The target was a HicB family toxin-antitoxin protein from Mycobacteriaceae, possibly a single domain of it.

Target sequence: MYEFKIEIKREGRWWMVYIPEIDGVTQARRLAEAPTMARDYIALDRGIPVSEITVEIASIRMEEPAFRELLDTARQIKHTRAQAAELERESTQQARDFAHWLVTYGVPVRDIAVLLGISPQRVSQLANS

Starting minibinder sequence: MSAYRYLRAVLRAARAGERRGLGSEVERFFGKHSEFYASIFRELDEPPPTSIEGLEAFVERLR

Structure prediction before any mutation:
Amino acid sequence: MYEFKIEIKREGRWWMVYIPEIDGVTQARRLAEAPTMARDYIALDRGIPVSEITVEIASIRMEEPAFRELLDTARQIKHTRAQAAELERESTQQARDFAHWLVTYGVPVRDIAVLLGISPQRVSQLANS
Amino acid sequence: MSAYRYLRAVLRAARAGERRGLGSEVERFFGKHSEFYASIFRELDEPPPTSIEGLEAFVERLR
Repeated sequence: MYEFKIEIKREGRWWMVYIPEIDGVTQARRLAEAPTMARDYIALDRGIPVSEITVEIASIRMEEPAFRELLDTARQIKHTRAQAAELERESTQQARDFAHWLVTYGVPVRDIAVLLGISPQRVSQLANS
Repeated sequence: MSAYRYLRAVLRAARAGERRGLGSEVERFFGKHSEFYASIFRELDEPPPTSIEGLEAFVERLR
């Protein structure tokens, strides 16, 4: 198994794909196609079966200098989204526990809804879960 | 990136395949490059070479 690093740069309406280890250059219309295009270039240039080639994306850059690294930024956004999803799950569990507790003391669903700032329908769902 | 660097890279891969007797792979490789390849020559206002020999001659003129 042969591994190569690739560097991807948006140039005009194309994703240019650079393969520094062999001074290779290819291109892709869609970003998802860039690894396949790089493997095809390497296979022909090196005489290696394409099935034995893996590529690692080392960077994805815009031509515009204000964008340093798209890959790291995208990773941060995905991480932030995952954190938000976890907080949402935690908040729901807290609201569920609160609703269960107050129903035991006879608090009407409509009043629990006021306390939590959510709909009475949502409180009813939480109380029965 | 420069037209020269791209066209040199294409030529090198094509020659490597040719040396190994991989003619069908070389033809498929040029097919995959055809849209971008044509766009380079359109911008240069030149007819795109249709052979490895023609491409090599053109790359030499760009050096």

All structures and binding effects here were computed rather than measured, and they could be mistaken.

## Mutant 1: A9Y

Compared with the parent (the best design so far, here the starting one), the binder carrying A9Y showed a large loss of predicted affinity. A9, in the binder's first helix, had nestled against target V25 and Y41. The tyrosine kept those contacts, reached target G24 and hydrogen-bonded to target D23. But binder R5 came off target Y18 and V25, and binder R12 stopped packing against target D23. The ring probably needed more room than the site offered, and the parent was kept.

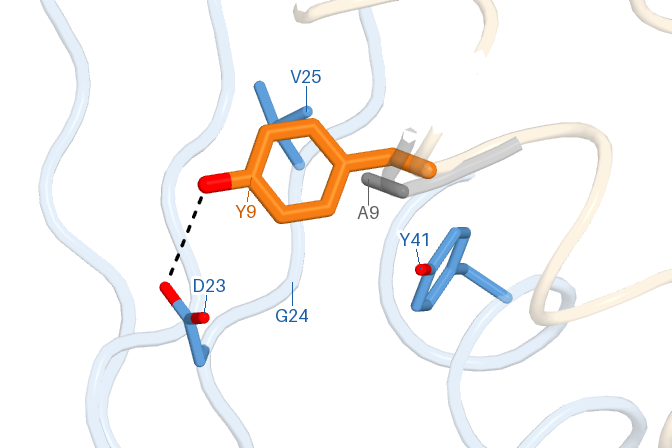
A9Y beside target D23, G24, V25 and Y41, with the old side chain gray, the new one orange and the target's residues blue. Dashes in these pictures mark polar contacts in a single prediction; the text follows the consensus of the predictions, so the two can differ.

## Mutant 2: R12K, A16V, E35R

Per the model, binding after R12K, A16V and E35R moved sharply downward. In the parent, R12 had formed a salt bridge with target D23, A16 had touched target D45, and E35, in the second helix, had paired with target R29. The mutant could not be placed reliably on the target. Putting an arginine opposite an arginine was a plausible problem, but the three swaps could not be separated, and none was kept.

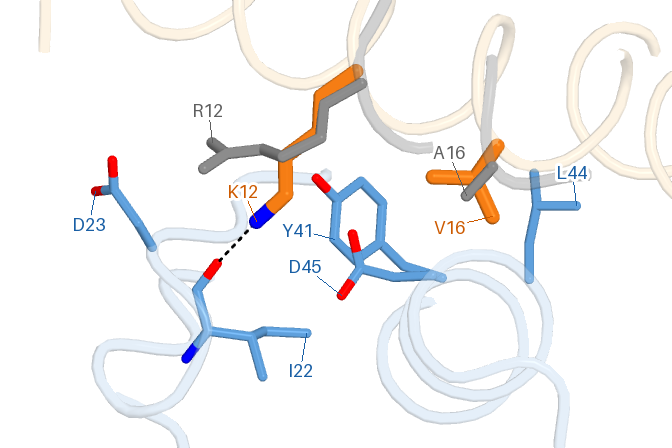
R12K and A16V with target I22, D23, Y41, L44 and D45.

## Mutant 3: R5K, Y6F, F29H

Within the binding region, R5K, Y6F and F29H together strongly disfavored predicted binding. Binder R5 had paired with target D23, Y6 had hydrogen-bonded to target Q27, and F29 had rested on target Y41 and L44. The swaps shortened a basic side chain, removed a hydroxyl and made a hydrophobic ring polar. With no trustworthy complex to inspect, any could have been responsible, and all were dropped.

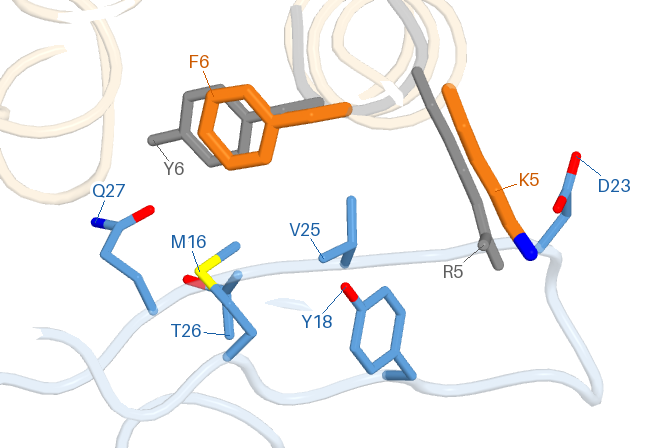
Y6F and R5K with target M16, Y18, D23, V25, T26 and Q27.

## Mutant 4: R8W, A14Q, E25K

Applied to the parent, R8W, A14Q and E25K heavily disfavored binding in the model. Binder R8 had made a salt bridge with target D23, whereas the tryptophan found no lasting partner. Binder A14 and E25 had only grazed target L44, and their replacements added nothing. Binder F29 picked up target D40, while A13 lost target D45. The missing salt bridge may have mattered, but it was not tested alone. The parent stayed.

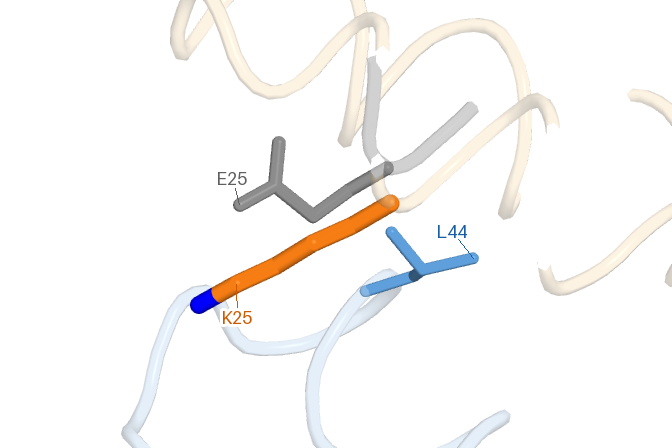
E25K near target L44.

## Mutant 5: Y6K

The predicted outcome of Y6K for engagement of the target was a large loss. The binder's tyrosine had lain across target V25 and Q27, hydrogen-bonding to the latter, and the lysine mutant had no well-defined bound position. In this background, a flexible, charged chain apparently could not stand in for the ring. The swap was rejected.

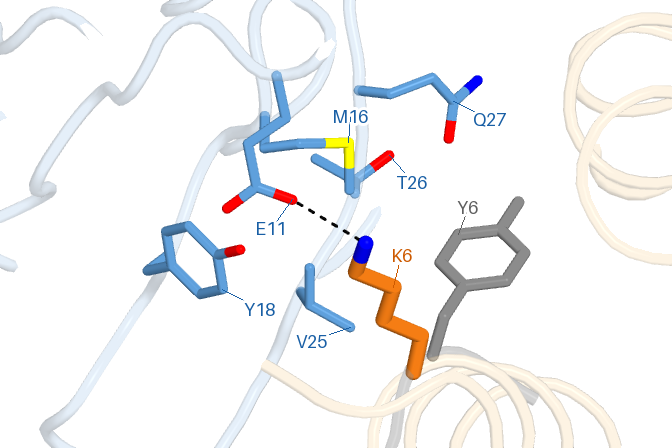
Y6K with target E11, M16, Y18, V25, T26 and Q27.

## Mutant 6: G17I

Honestly, the G17I mutant looked like a big step backward in the prediction. G17, in the binder's first helix, had only brushed target L44. A bulky, branched side chain might have crowded the target or the binder's own fold, but the model gave no dependable complex in which to check. Glycine stayed.

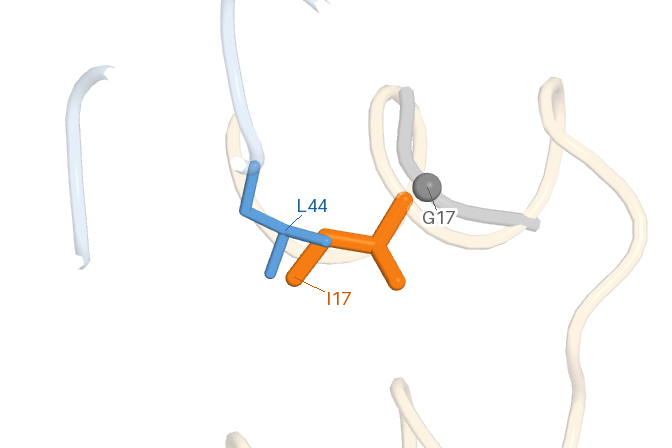
G17I near target L44, with the mutant overlaid on the parent's pose.

## Mutant 7: R5V, Y6D, A9W

Against the parent, the binder carrying R5V, Y6D and A9W showed a steep drop in predicted affinity. All three original residues had packed against target V25. The swaps removed the charge that paired with target D23, replaced a ring with a short acid, and put a very large side chain where tyrosine had already fared poorly. No convincing complex emerged to apportion the blame, and the parent was retained.

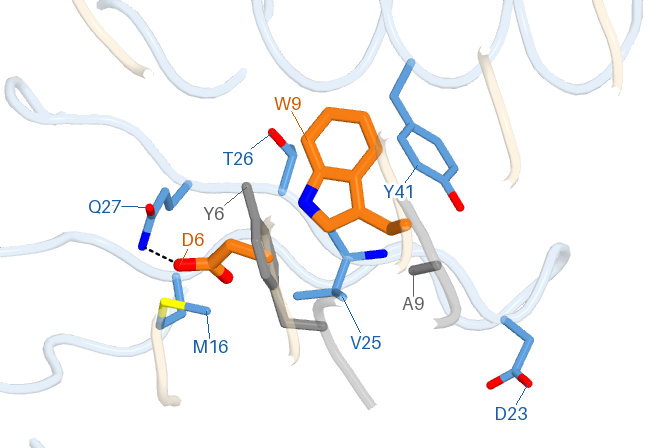
A9W and Y6D with target M16, D23, V25, T26, Q27 and Y41.

## Mutant 8: Y6K, H33N, S39D

Per the model, binding after Y6K, H33N and S39D moved upward. Binder K6 gave up the tyrosine's contacts with target V25 and Q27, instead forming a salt bridge with target E11 and packing on target M16. In the second helix, N33 kept the histidine's hydrogen bond to target Q27, though not its packing. S39 had had no steady partner, but D39 paired with target R13 and hydrogen-bonded to target W14.

Binder E35 also reached target R13, although binder R42 now sat near that like charge, and R5 and R12 lost some packing. Better charge matching was a plausible source of the gain. Since Y6K alone had done badly, one or both companion swaps evidently mattered, though neither could be credited individually. This mutant became the parent.

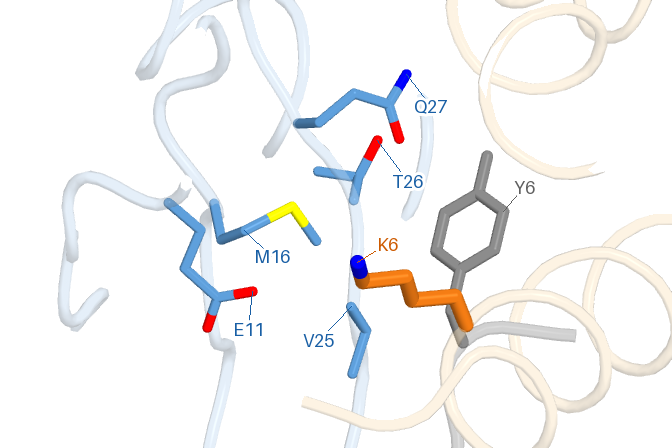
Y6K with target E11, M16, V25, T26 and Q27.

## Mutant 9: V10I

In the binder's first helix, V10I favored predicted binding to the target. Neither valine nor isoleucine touched the target consistently. Elsewhere, binder D39 gained a salt bridge with target R29, and binder V26 came away from target L44. The effect was presumably indirect, perhaps the extra carbon adjusting how the binder's helices sat together. The swap was carried forward into a new parent.

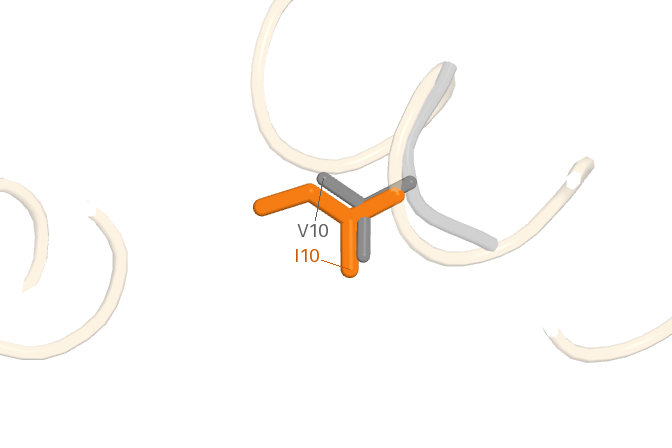
V10I, with no target residue near enough to be drawn.

## Mutant 10: L22P

Applied to the parent, L22P strongly disfavored modelled binding. L22, in the loop between the binder's first two helices, had just reached target L44, and the proline made no lasting contact. Binder K32 gained target M37, but A16 lost target D45, R20 lost its hydrogen bond to the backbone of target R46, and D39 lost target R29. Removing the leucine seemed to have shifted the neighboring helices, and it was kept.

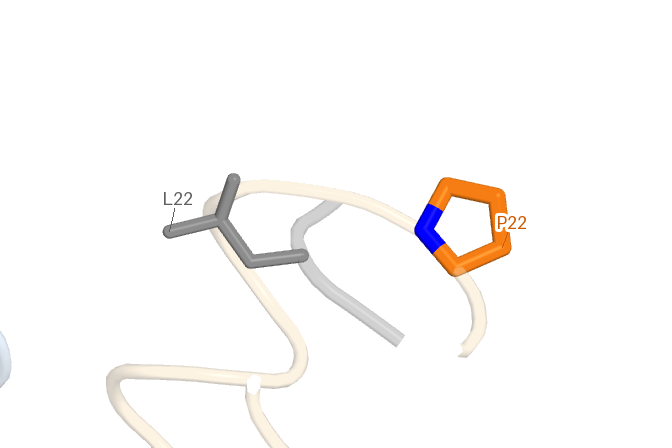
L22P, with the parent overlaid on the mutant's pose and no target residue close enough to show.

## Mutant 11: E25D

For engagement of the target, the computed outcome of E25D was a heavy loss. Binder E25 had been at the very edge of target L44, and the shorter aspartate had no steady contact. Binder A16 slid from target D45 to L44, R20 let go of the target R46 backbone, and F29 left target Y41. Aspartate is a poorer helix former, which may have unsettled the second helix. The glutamate stayed.

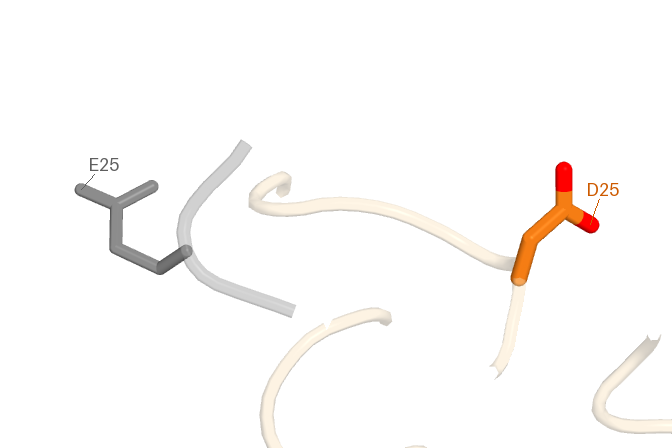
E25D, with the parent laid over the mutant's pose and no target residue within drawing range.

## Mutant 12: A13M

The A13M mutant frankly looked like a long step backward in the model. The binder's methionine packed on target Y41 and L44, just as alanine had. However, binder F29 lost both of those residues and A16 lost target D45, while E35 gained some packing on target R13. The longer chain probably displaced the phenylalanine from their shared patch, and it was not adopted.

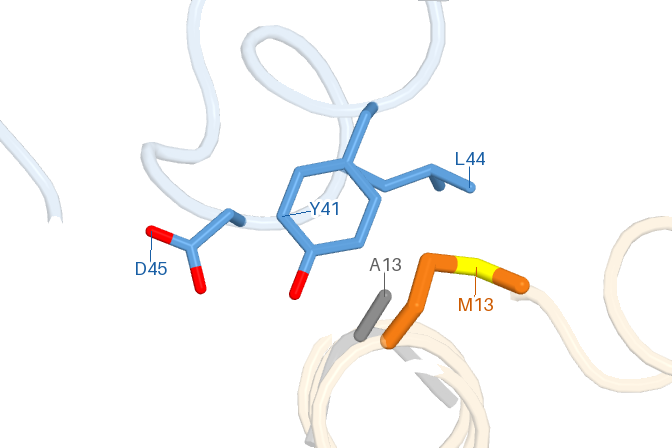
A13M against target Y41, L44 and D45.

## Mutant 13: L22V

Relative to the parent, the binder carrying L22V showed much lower predicted affinity. The valine lost the leucine's slight touch on target L44. As with proline, binder A16 left target D45, R20 left the target R46 backbone, and D39 left target R29, though A16 now met target L44 and R5 regained target Y18. Such similar losses from different swaps suggested that leucine's length helped hold the binder in shape. It remained.

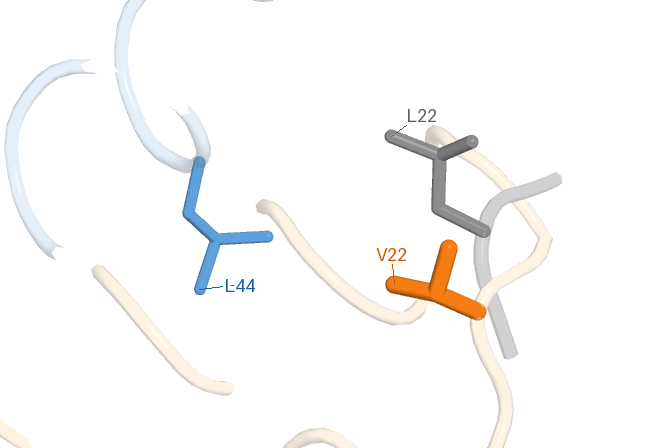
L22V near target L44.

## Mutant 14: A16L, F29H, K32R

According to the model, binding after A16L, F29H and K32R fell a long way. Binder L16 kept target D45 and added L44, but H29 lost the phenylalanine's hold on target Y41 and L44, and R32 did not reproduce the lysine's salt bridge with target D40. Binder R20 also lost target R46 and G47, and N33 lost target Q27. The damage was too widespread to assign to one swap, and all three were discarded.

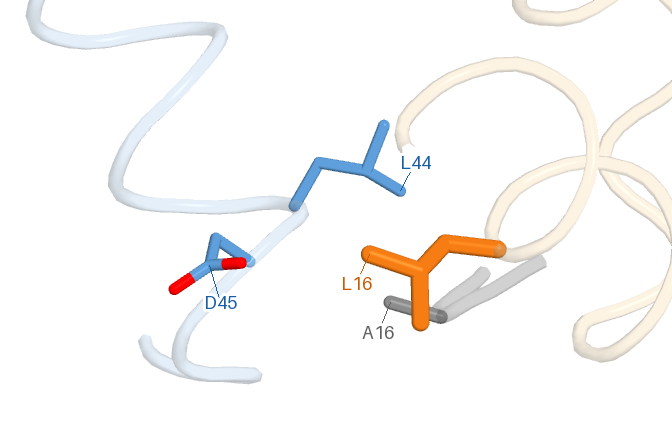
A16L beside target L44 and D45.

## Mutant 15: K32L

Within the binding region, K32L greatly disfavored predicted binding. Leucine could not replace the binder lysine's salt bridge with target D40 and found no other stable contact. Binder A16 and V26 settled on target L44 and the F29 backbone bonded to target Q27, but A16 left target D45 and R20 lost target R46 and G47. The charge pair had likely helped position the binder, so lysine was retained.

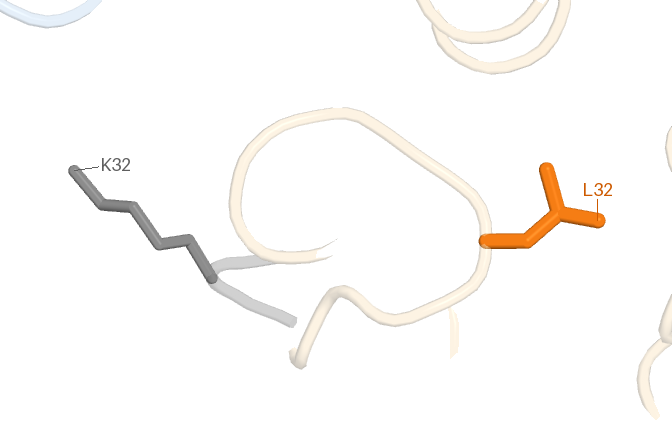
K32L, with the parent superposed on the mutant's pose and no target residue near enough to show.

## Mutant 16: E35T

Introduced into the parent, E35T strongly disfavored computed binding. Binder E35 had bridged target R13 and R29 while packing on target W14. Threonine kept only the packing, and binder D39 lost target R29 as well. This basic patch appeared to need an acid with enough reach, and the glutamate stayed.

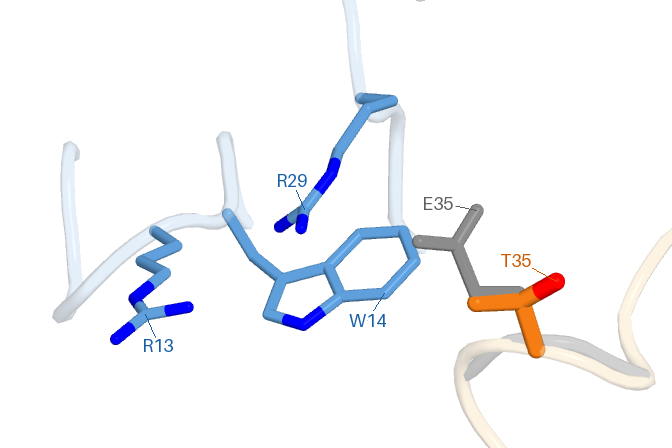
E35T with target R13, W14 and R29.

## Mutant 17: D39W

The modelled outcome of D39W for engagement of the target was a large loss. Binder D39 had paired with target R13 and R29 and hydrogen-bonded to target W14, whereas the tryptophan only packed on W14. Binder A13 regained target D45, but the M1 backbone lost its hydrogen bond to target E11. Aromatic contact seemed a poor substitute for charge pairing, and the swap was dropped.

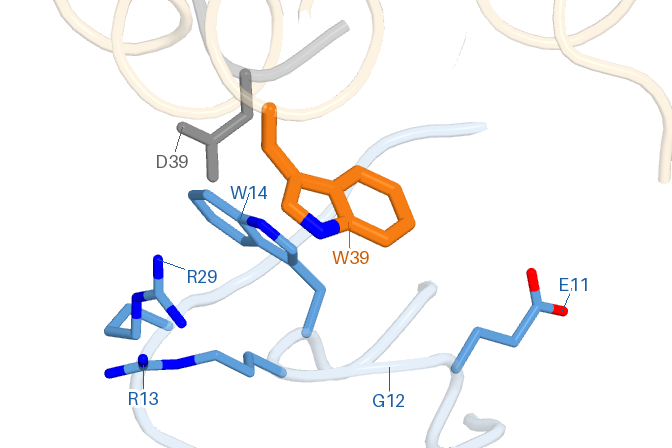
D39W with target E11, G12, R13, W14 and R29.

## The final design

The best design was mutant 9, carrying Y6K, V10I, H33N and S39D. It was predicted to bind far better than the start, with a confidently modelled interface.

Final sequence: MSAYRKLRAILRAARAGERRGLGSEVERFFGKNSEFYADIFRELDEPPPTSIEGLEAFVERLR

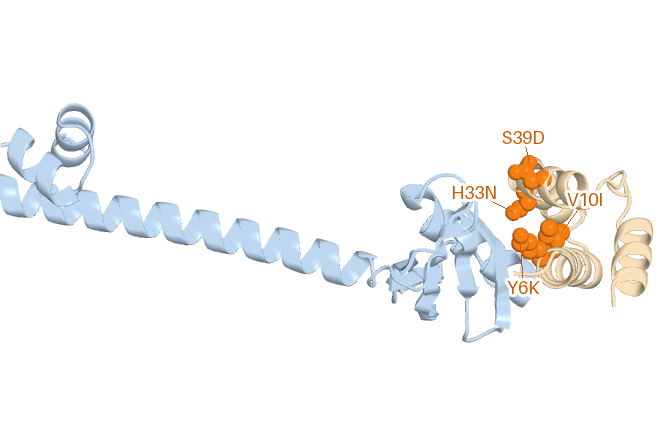
The whole final complex, with the target pale blue, the binder pale orange and side chains that differ from the start as orange spheres.

## What this target wants

The predictions favored matched charges around closely fitted hydrophobic contacts. Binder E35 and D39 supplied acids for target R13 and R29, and K32 supplied a base for target D40. Replacing any one with an uncharged residue was costly. The final model also paired binder R5, K6 and R12 with target D23, E11 and D45, respectively, although K6 was favored only in the company of N33 and D39. Binder N33 hydrogen-bonded to target Q27, and R20 to the target backbone from L44 to R46.

Against target V25, Y41 and L44, the predictions favored small side chains at binder positions 9 and 13. These left room for binder F29 on target Y41 and L44, while binder F36 covered target W14, M16 and Q27. Among positions with little or no target contact, the preferences were isoleucine at 10, glycine at 17, leucine at 22 and glutamate at 25. The changes to avoid were extra bulk at 9, 13 or 17, shorter side chains at 22 or 25, and trading the second helix's salt bridges for neutral or hydrophobic residues.